Scientist: The binder covers a surface of the HflD homolog (high frequency lysogenization protein) from Tolumonas auensis that is built from several helices, a short strand and nearby loops.

The target sequence is: MQHKQAMQTMALAAVCQAAWLVQQVARNGSCDEESMRCLLQGVLITDPNNAESVYPDRTLLREGYKTLVEQLGNNRNPKNVELTRYVIGMVALERKLSGKRRVLSALAERVSQVKRQAFHFDLLTDTVLSNLAGIYSDQISNLGPRIQVSGAPLYLQQPQVQHKIRALLLAGIRACVLWRQLGGRRRQILFFRKKVIAAAEAALRQL

The starting minibinder, 65 residues long, is: MDLSNEKDRYKWFNYAADALYDPDDDPITDDDFKRELLEWVSEQVGLDFEDVYNGKFTDIDKVDI

Modelled complex:
């Protein structure tokens, strides 16, 4: 029970981290690079032996765990409403994606191409990010309601910023897939928040 | 989106409900689900739902992603 809860909470923390990074990129044009790299590496892991191998260094999920606690906690921070919208949007798109096996297969093939590309290019280069963004745009964004990203128009108009945001949304959706595979249910966010918060706080203490 | 506007609040509520509702996973009535969602949204924004939503959308343009 505790290990299963801890892994579910890790996956949900990764979703929250994607939302947190999207907020940074949309408002500042940039984000914490190692937190982003952690999530992008998880996208490239398509057949993990266990949940831990998707995010092997959980210290790089620290901000995701913090965000998760803040989102599910009772606080009056306007940023939390924005982050909640991104998380809900990724969960909604993952729900639509989970029913489409042919789309999942096509997605997996395109991810394999990015894995080979990443052999020659750093994950954070626009070369790699533009291809990850293309996967999101082509395979996912039209499956359900589009996620409205709030931020500075100066940054949001730039193609490279859009690539970062779409790649991060793909990474968050990858984390949603893991969360559901581990037995995560959408209802837990709504009705059983105290249990999720306690697990996230325990994880933060061990970092 | 203008969350001081009732139509936009309804849009937000329906968006969250569609994303989180799964009757196959959670045997709960639609009315109970809607009540808990409203409670959660109110907790997210504190006691003054309108102030948080309005502040969040007043200074920033949005791009569909």
């Amino acid at each position: 029970m505790q290990h299963k809860q801890a892994m579910q909470t890790m996956a949900l923390a990764a979703v929250c981290q994607a939302a947190w990074l999207v907020q940074q990129v949309a408002r500042n044009g940039s984000c914490d690079e190692e937190s982003m790299r952690c999530l992008l590496q998880g996208v490239l892991i398509t057949d993990p032996n266990n949940a831990e191998s998707v995010y092997p260094d959980r210290t790089l999920l620290r901000e995701g765990y913090k965000t998760l606690v803040e989102q599910l906690g009772n606080n009056r921070n306007p940023k939390n409403v924005e982050l909640t919208r991104y998380v809900i949007g990724m969960v909604a798109l993952e729900r639509k994606l989970s029913g489409k096996r042919r789309v999942l297969s096509a997605l997996a093939e395109r991810v394999s191409q990015v894995k080979r590309q990443a052999f020659h290019f750093d994950l954070l280069t626009d070369t790699v990010l533009s291809n990850l963004a293309g996967i999101y745009s082509d395979q996912i964004s039209n499956l359900g309601p589009r996620i409205q990203v709030s931020g500075a128009p100066l940054y949001l108009q730039q193609p490279q910023v859009q690539h970062k945001i779409r790649a991060l949304l793909l990474a968050g959706i990858r984390a949603c897939v893991l969360w559901r595979q581990l037995g995560g249910r959408r209802r837990q966010i709504l009705f059983f928040r105290k249990k999720v918060i306690a697990a996230a706080e325990a994880a933060l203490r061990q970092l | 989106m203008d969350l001081s506007n009732e139509k936009d609040r309804y849009k937000w509520f329906n968006y969250a409900a569609d994303a989180l509702y799964d009757p196959d996973d959670d045997p709960i009535t639609d009315d109970d689900f809607k009540r808990e969602l409203l409670e959660w949204v109110s907790e997210q924004v504190g006691l003054d739902f309108e102030d948080v939503y309005n502040g969040k959308f007043t200074d920033i343009d949005k791009v569909d992603i």

What is that surface like?

Colleague: It mixes hydrophobic side chains with polar ones, including many arginines. Every structure and outcome here reflects a prediction of the interface, not a laboratory measurement. Each step makes substitutions in the best binder so far, the current lead. Initially that is the starting design, which has no reliable placement on the target.

Scientist: The first step changes glutamine 44 to glutamate and isoleucine 60 to glycine, both in binder loops. What happens?

Colleague: Predicted affinity decreases, so the pair is dropped. One adds negative charge and the other removes a hydrophobic side chain, but neither design docks convincingly enough for contacts to explain the loss.

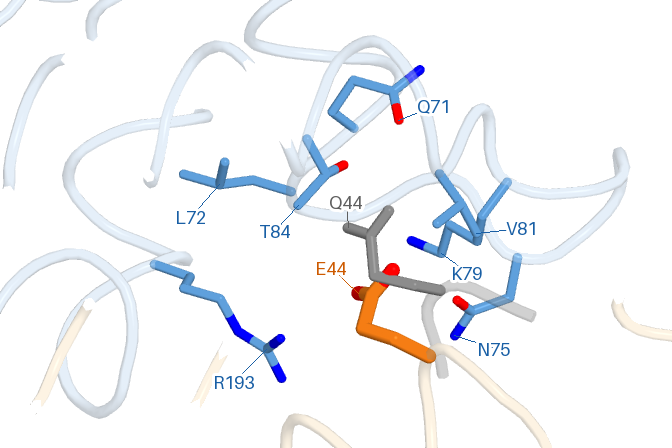
Glutamine 44 to glutamate, with the old side chain gray, the new one orange and target residues, including Gln71, Lys79 and Thr84, blue. Each close-up shows one of several predicted models, with close polar atoms joined by dashes; a bond that most other predictions lack is treated as absent in the text.

Scientist: What about alanine 19 to tyrosine in the first helix, with isoleucine 65 to lysine at the chain's end?

Colleague: The calculation disfavors them. They introduce a bulky ring and a positive charge, but the binder's position stays uncertain, and so does the cause.

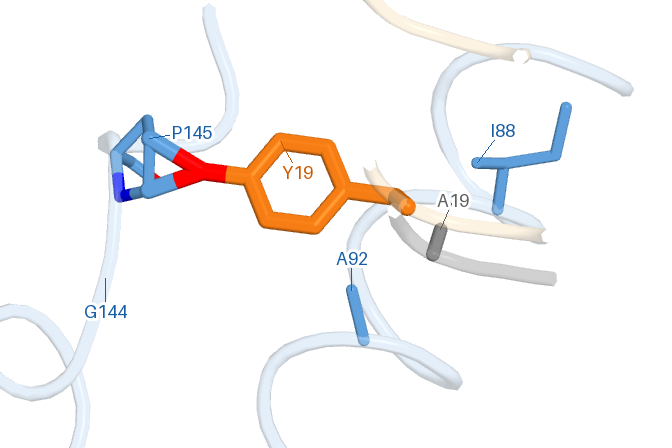
Alanine 19 to tyrosine, with target Ile88, Ala92, Gly144 and Pro145.

Scientist: And glutamine 44 to asparagine alone?

Colleague: Predicted affinity is about the same. Shortening this loop side chain keeps its amide and leaves the placement unresolved. The starting design remains the current lead.

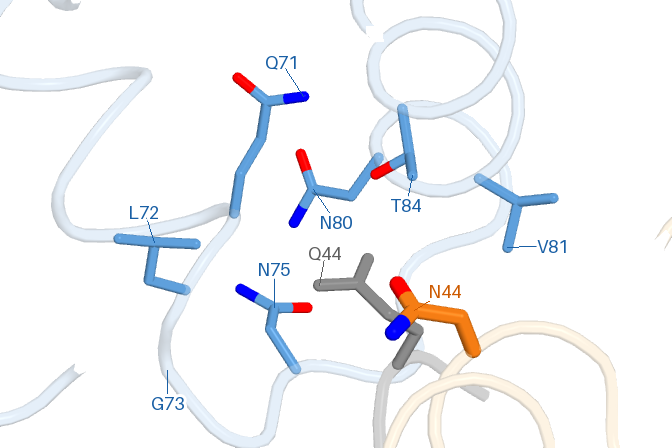
Glutamine 44 to asparagine, with target residues including Gln71, Val81 and Thr84.

Scientist: Next come leucine 37 to alanine in the second helix, lysine 56 to leucine in a loop, and aspartate 61 to phenylalanine and valine 63 to glycine in the strand.

Colleague: The calculation has no real preference, so they are left behind. Two charges disappear without a dependable pose emerging, and opposing effects could be hidden within the group.

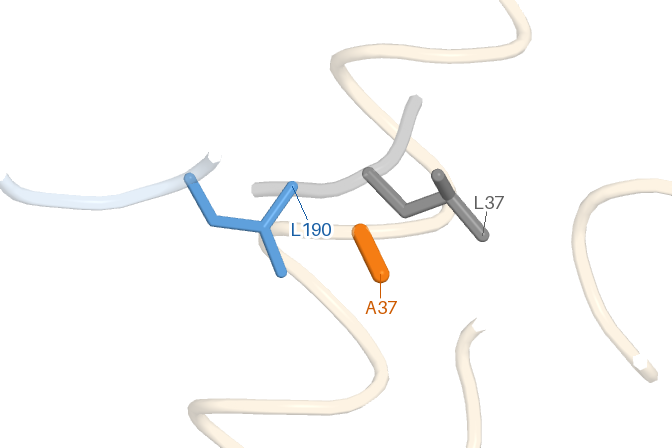
Leucine 37 to alanine, with target Leu190.

Scientist: How does glutamate 36 to leucine fare, in the second helix?

Colleague: It is probably disfavored by the calculation, and it isn't kept. An acid becomes a hydrophobic side chain, with no trustworthy contacts to interpret.

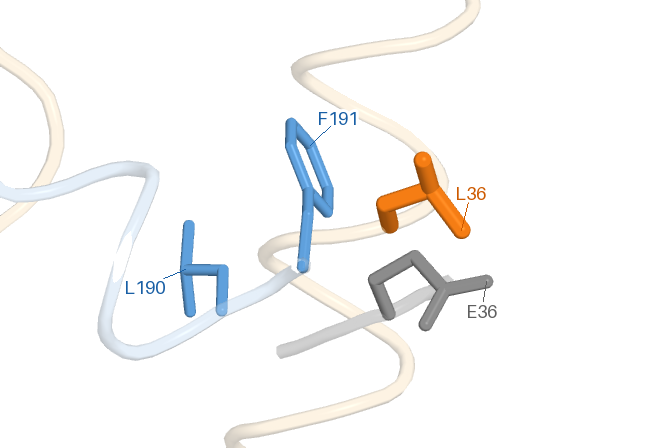
Glutamate 36 to leucine, with target Leu190 and Phe191.

Scientist: Suppose leucine 37 to methionine comes with three loop substitutions: proline 27 to tyrosine, lysine 56 to tyrosine and isoleucine 65 to tryptophan.

Colleague: Predicted affinity holds roughly steady, and the current lead stands. The added aromatic rings offer more surface to bury, yet the binder still finds no definite seat.

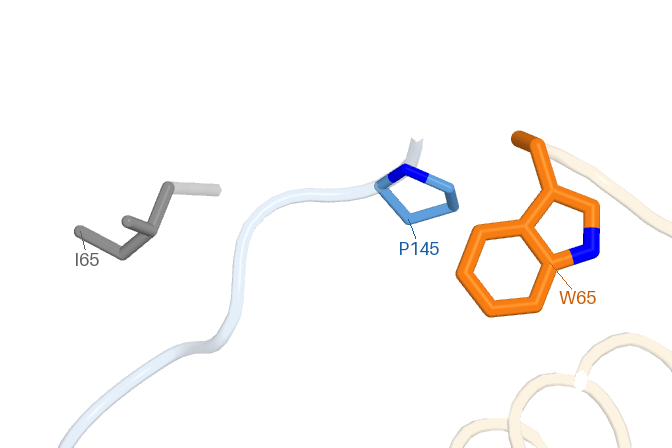
Isoleucine 65 to tryptophan, with target Pro145 and the old binder laid onto the new pose.

Scientist: What of alanine 19 to tyrosine again, now with phenylalanine 57 to aspartate in a loop, valine 63 to arginine and isoleucine 65 to phenylalanine?

Colleague: This set is disfavored by the calculation and discarded. Both designs with Tyr19 have fallen behind, but each carries other substitutions and neither has a pose firm enough to show why.

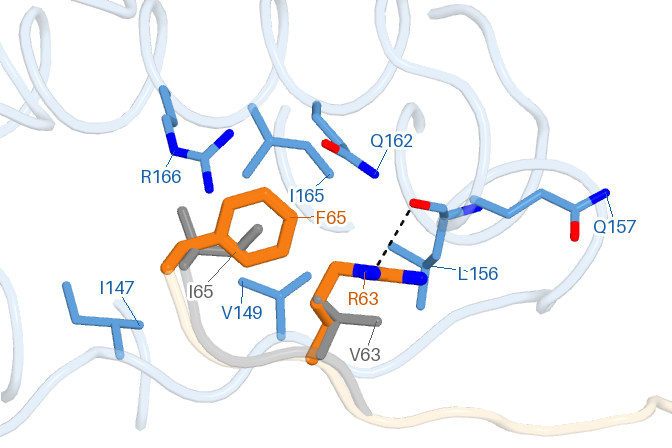
Isoleucine 65 to phenylalanine and valine 63 to arginine, with target residues including Ile147, Val149, Leu156 and Ile165.

Scientist: What does tryptophan 40 to phenylalanine do, in the second helix?

Colleague: The modelled interface improves, making this the current lead. The binder now has a credible pose, with Phe40 resting against target Leu72, Thr84, Ile189, Leu190 and Arg193. As the only substitution, it earns the credit. Both side chains are aromatic, so a reasonable inference is that the smaller, wholly nonpolar ring fits a space that tryptophan's double ring does not.

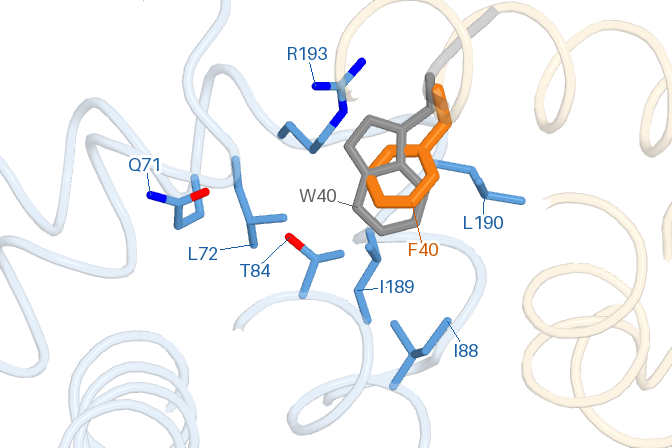
Tryptophan 40 to phenylalanine, with target residues including Leu72, Thr84, Ile189, Leu190 and Arg193.

Scientist: Now the loops receive serine 4 to threonine, proline 27 to glutamate, glutamine 44 to histidine and phenylalanine 57 to lysine.

Colleague: Predicted affinity increases, and all four are carried forward. Binder Pro27 offers target Arg187 a backbone hydrogen bond, whereas Glu27 forms a salt bridge with it, pairing opposite charges. Binder His44 keeps glutamine's packing against target Lys79 and Thr84 and its hydrogen bond to Thr84, while trading a bond to the Gln71 backbone for contact with Val81. Binder positions 4 and 57 make no lasting contact before or after.

The pose also shifts, and target Arg95 switches its salt bridge from binder Asp22 to Asp24. Glu27 and His44 are plausible contributors, but neither is isolated.

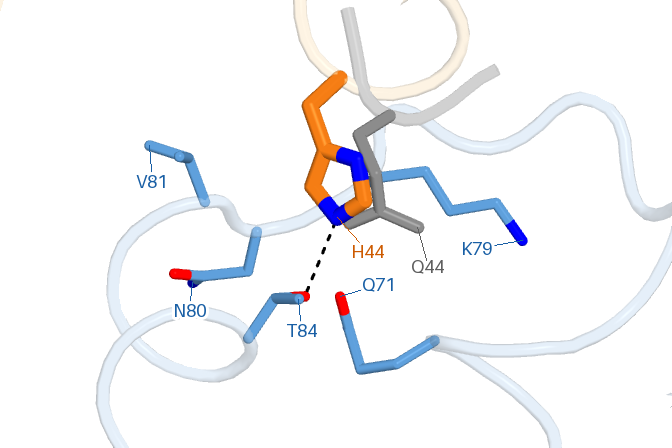
Glutamine 44 to histidine, with target residues including Lys79, Val81 and Thr84.

Scientist: Take aspartate 18 to serine and alanine 19 to tyrosine in the first helix, plus phenylalanine 40 to tryptophan and histidine 44 to glutamine.

Colleague: The modelled interface deteriorates sharply, and none is kept. In the current lead, Ala19 lies against target Ile88, Phe40 against Thr84, Ile189 and Leu190, and His44 against Lys79, Val81 and Thr84, while Asp18 has no steady partner. Afterward, the binder has no reliable placement. Crowding by the larger rings at 19 and 40 would fit the earlier steps, though the blame cannot be divided.

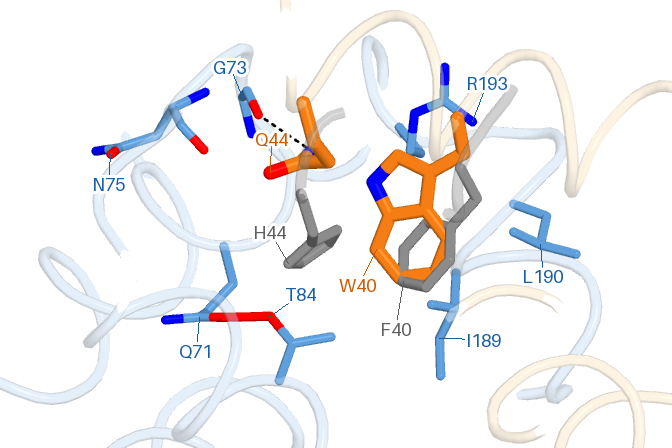
Phenylalanine 40 to tryptophan and histidine 44 to glutamine, with target residues including Gln71, Thr84 and Leu190.

Scientist: How about tryptophan 12 to phenylalanine in the first helix, with valine 45 to glycine in a loop?

Colleague: The calculation favors the pair, which joins the current lead. Binder Phe12 retains tryptophan's contacts with target Val81, Thr84 and Arg85, but not Ile88. Where binder Val45 has no stable contact, Gly45 makes a backbone-to-backbone hydrogen bond with target Lys79. That lysine also gains a backbone bond and a salt bridge with binder Glu43, and packing from Phe40. Meanwhile binder Asp24 loses target Arg95, and Phe40 loses Ile189. Glycine's flexibility may let the loop settle around the lysine, although Phe12 could matter too.

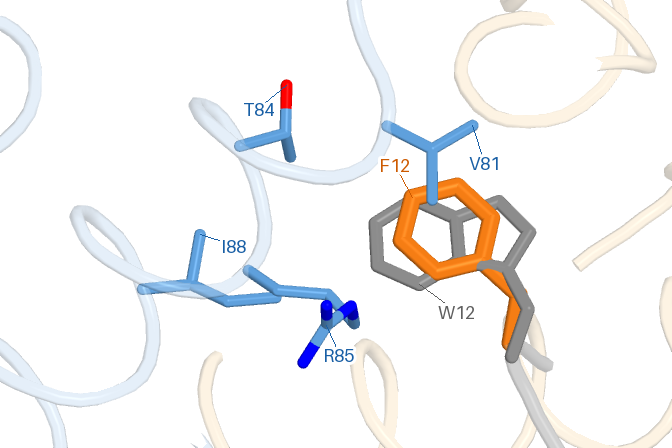
Tryptophan 12 to phenylalanine, with target Val81, Thr84, Arg85 and Ile88.

Scientist: Then aspartate 18 to serine, glutamate 27 to leucine, phenylalanine 40 to tryptophan and isoleucine 60 to glutamate?

Colleague: Predicted affinity decreases greatly, so the current lead stays. The pose becomes uncertain again. Beforehand, binder Asp18 only grazes target Pro145, as Glu27 does Arg187 and Ile60 does Gly151 and Pro153, whereas Phe40 sits against target Lys79, Thr84 and Leu190. Tryptophan is the main suspect, given the earlier single substitution at 40, but the others may contribute.

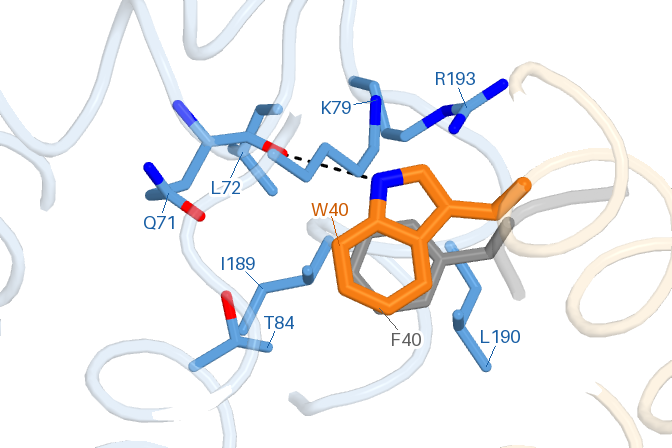
Phenylalanine 40 to tryptophan, with target residues including Lys79, Thr84 and Leu190.

Scientist: What follows from aspartate 18 to tryptophan, with phenylalanine 33 to methionine in the second helix?

Colleague: They are strongly disfavored by the calculation and set aside. Binder Trp18 reaches target Ala92, Gly144 and Pro145, beyond aspartate's light touch, while position 33 moves from target Leu190 to Phe191. The pose shifts, separating binder Phe12 from target Thr84 and costing binder Asp22 its packing against target Arg186. Perhaps the new bulk or the lost aromatic ring unseats a better arrangement. Extra contact at one position need not help the whole.

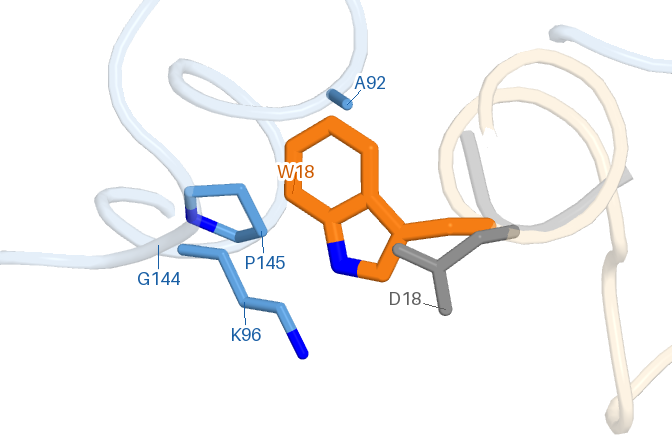
Aspartate 18 to tryptophan, with target Ala92, Lys96, Gly144 and Pro145.

Scientist: Consider leucine 20 to glutamine in the first helix, aspartate 22 to tryptophan and aspartate 25 to tyrosine in the following loop, and aspartate 61 to valine in the strand.

Colleague: There is a large decrease in predicted affinity, and the set is rejected. In the current lead, Leu20 nestles against target Ile88, Ile189 and Leu190, and Asp22 and Asp25 form salt bridges with target Arg186 and Arg187, respectively. Binder Asp61 bonds backbone to backbone with target Gly151 and lies against Pro153 and Leu156. No convincing pose survives. Putting a polar amide on a hydrophobic patch while removing the arginines' partners could explain that.

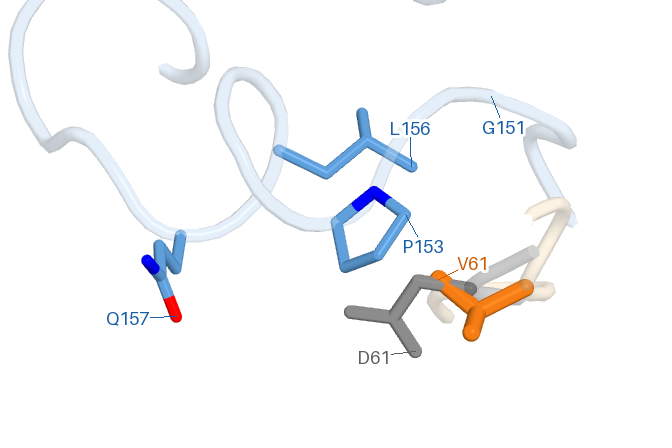
Aspartate 61 to valine, with target Gly151, Pro153, Leu156 and Gln157.

Scientist: And leucine 37 to alanine by itself?

Colleague: The modelled interface is about as good as before, so leucine stays. Binder Leu37 leans on target Leu190, which alanine hardly reaches. Elsewhere, binder Tyr15 gains target Ala92 while binder Phe12 loses Val81 and Thr84. The leucine's contact appears dispensable.

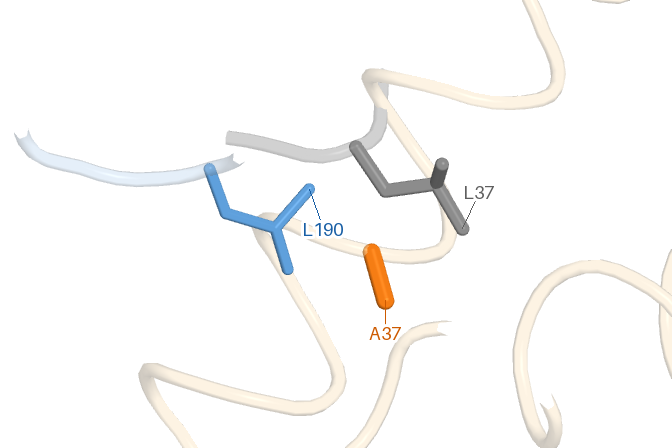
Leucine 37 to alanine, with target Leu190.

Scientist: What about alanine 16 to leucine and alanine 19 to glycine in the first helix, with threonine 58 to aspartate and isoleucine 60 to valine in a loop?

Colleague: Predicted affinity increases slightly, and all four enter the current lead. Binder Ala16 just brushes target Ile88, but Leu16 packs against both it and Thr84. Position 19 gives up packing against target Ile88 for faint contact with Ile88, Val91, Ala92 and Arg186. Binder Val60 meets target Ser150, replacing isoleucine's glancing contact with Gly151 and Pro153, and position 58 still has no steady partner. Binder Tyr53 and Ile65 also gain target Pro153 and Ile165, respectively. Fuller hydrophobic packing may help, but the small gain belongs to the group.

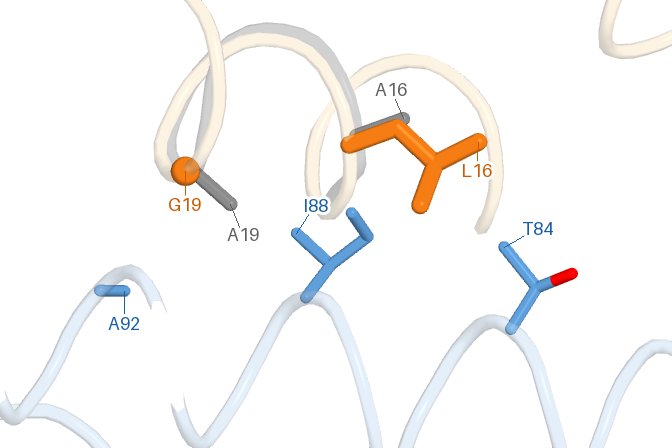
Alanine 19 to glycine and alanine 16 to leucine, with target Thr84, Ile88 and Ala92.

Scientist: How do leucine 20 to glutamine and aspartate 22 to glutamate fare?

Colleague: The modelled interface deteriorates severely, and both are dropped. Binder Leu20's contacts with target Ile88, Ile189 and Leu190 vanish, as do Asp22's salt bridges with target Arg185 and Arg186. Neither replacement holds a steady contact, and the binder shifts, bringing its Arg9 and Phe13 onto target Phe191. Because glutamate preserves the charge, losing leucine seems the likelier cause, though the longer acid might also fit poorly.

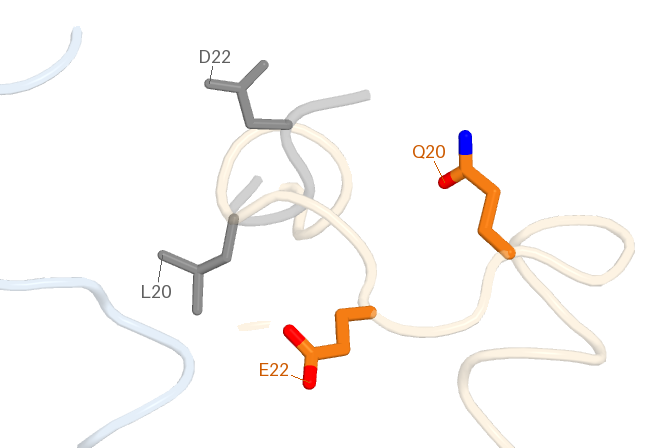
Leucine 20 to glutamine and aspartate 22 to glutamate, with the old binder laid onto the new pose.

Scientist: Which design is best overall?

Colleague: The one from the sixteenth step. The calculation favors it far above the start, with moderate confidence in its interface.

Its sequence is: MDLTNEKDRYKFFNYLADGLYDPDDDEITDDDFKRELLEFVSEHGGLDFEDVYNGKKDDVDKVDI

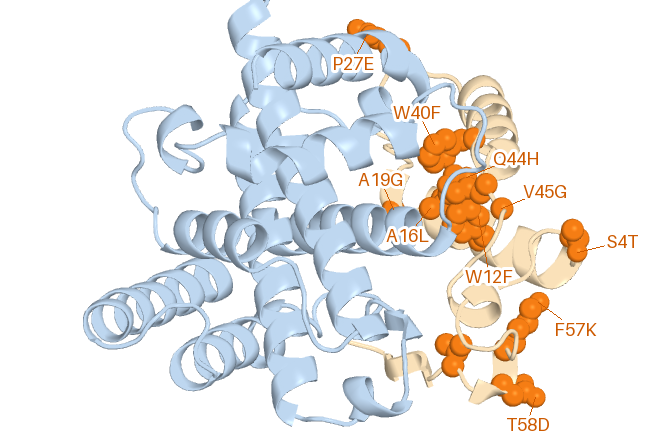
The whole final complex, with the target pale blue, the binder pale orange and side chains that differ from the start as orange spheres.

Scientist: So what does this target want from a binder?

Colleague: The predictions favor hydrophobic side chains of fitting size over target Val81, Thr84, Ile88, Ile189 and Leu190. Phenylalanine at binder position 40 has the clearest support. Binder Phe12, Leu16, Leu20 and Phe33 extend that cover, on evidence from grouped substitutions.

Around it, the favored design sets acidic Asp22, Asp25 and Glu27 against target Arg185 through Arg187, and meets target Lys79 with Glu43, His44 and a flexible Gly45. Binder Asp61, Val63 and Ile65 pair their backbones with target Gly151, Val149 and Ile147, though no step isolates their value.

The predictions argue against tryptophan at 40 and, less directly, tyrosine at 19, glutamine at 20, stripping the loop's acids, and combining tryptophan at 18 with methionine at 33.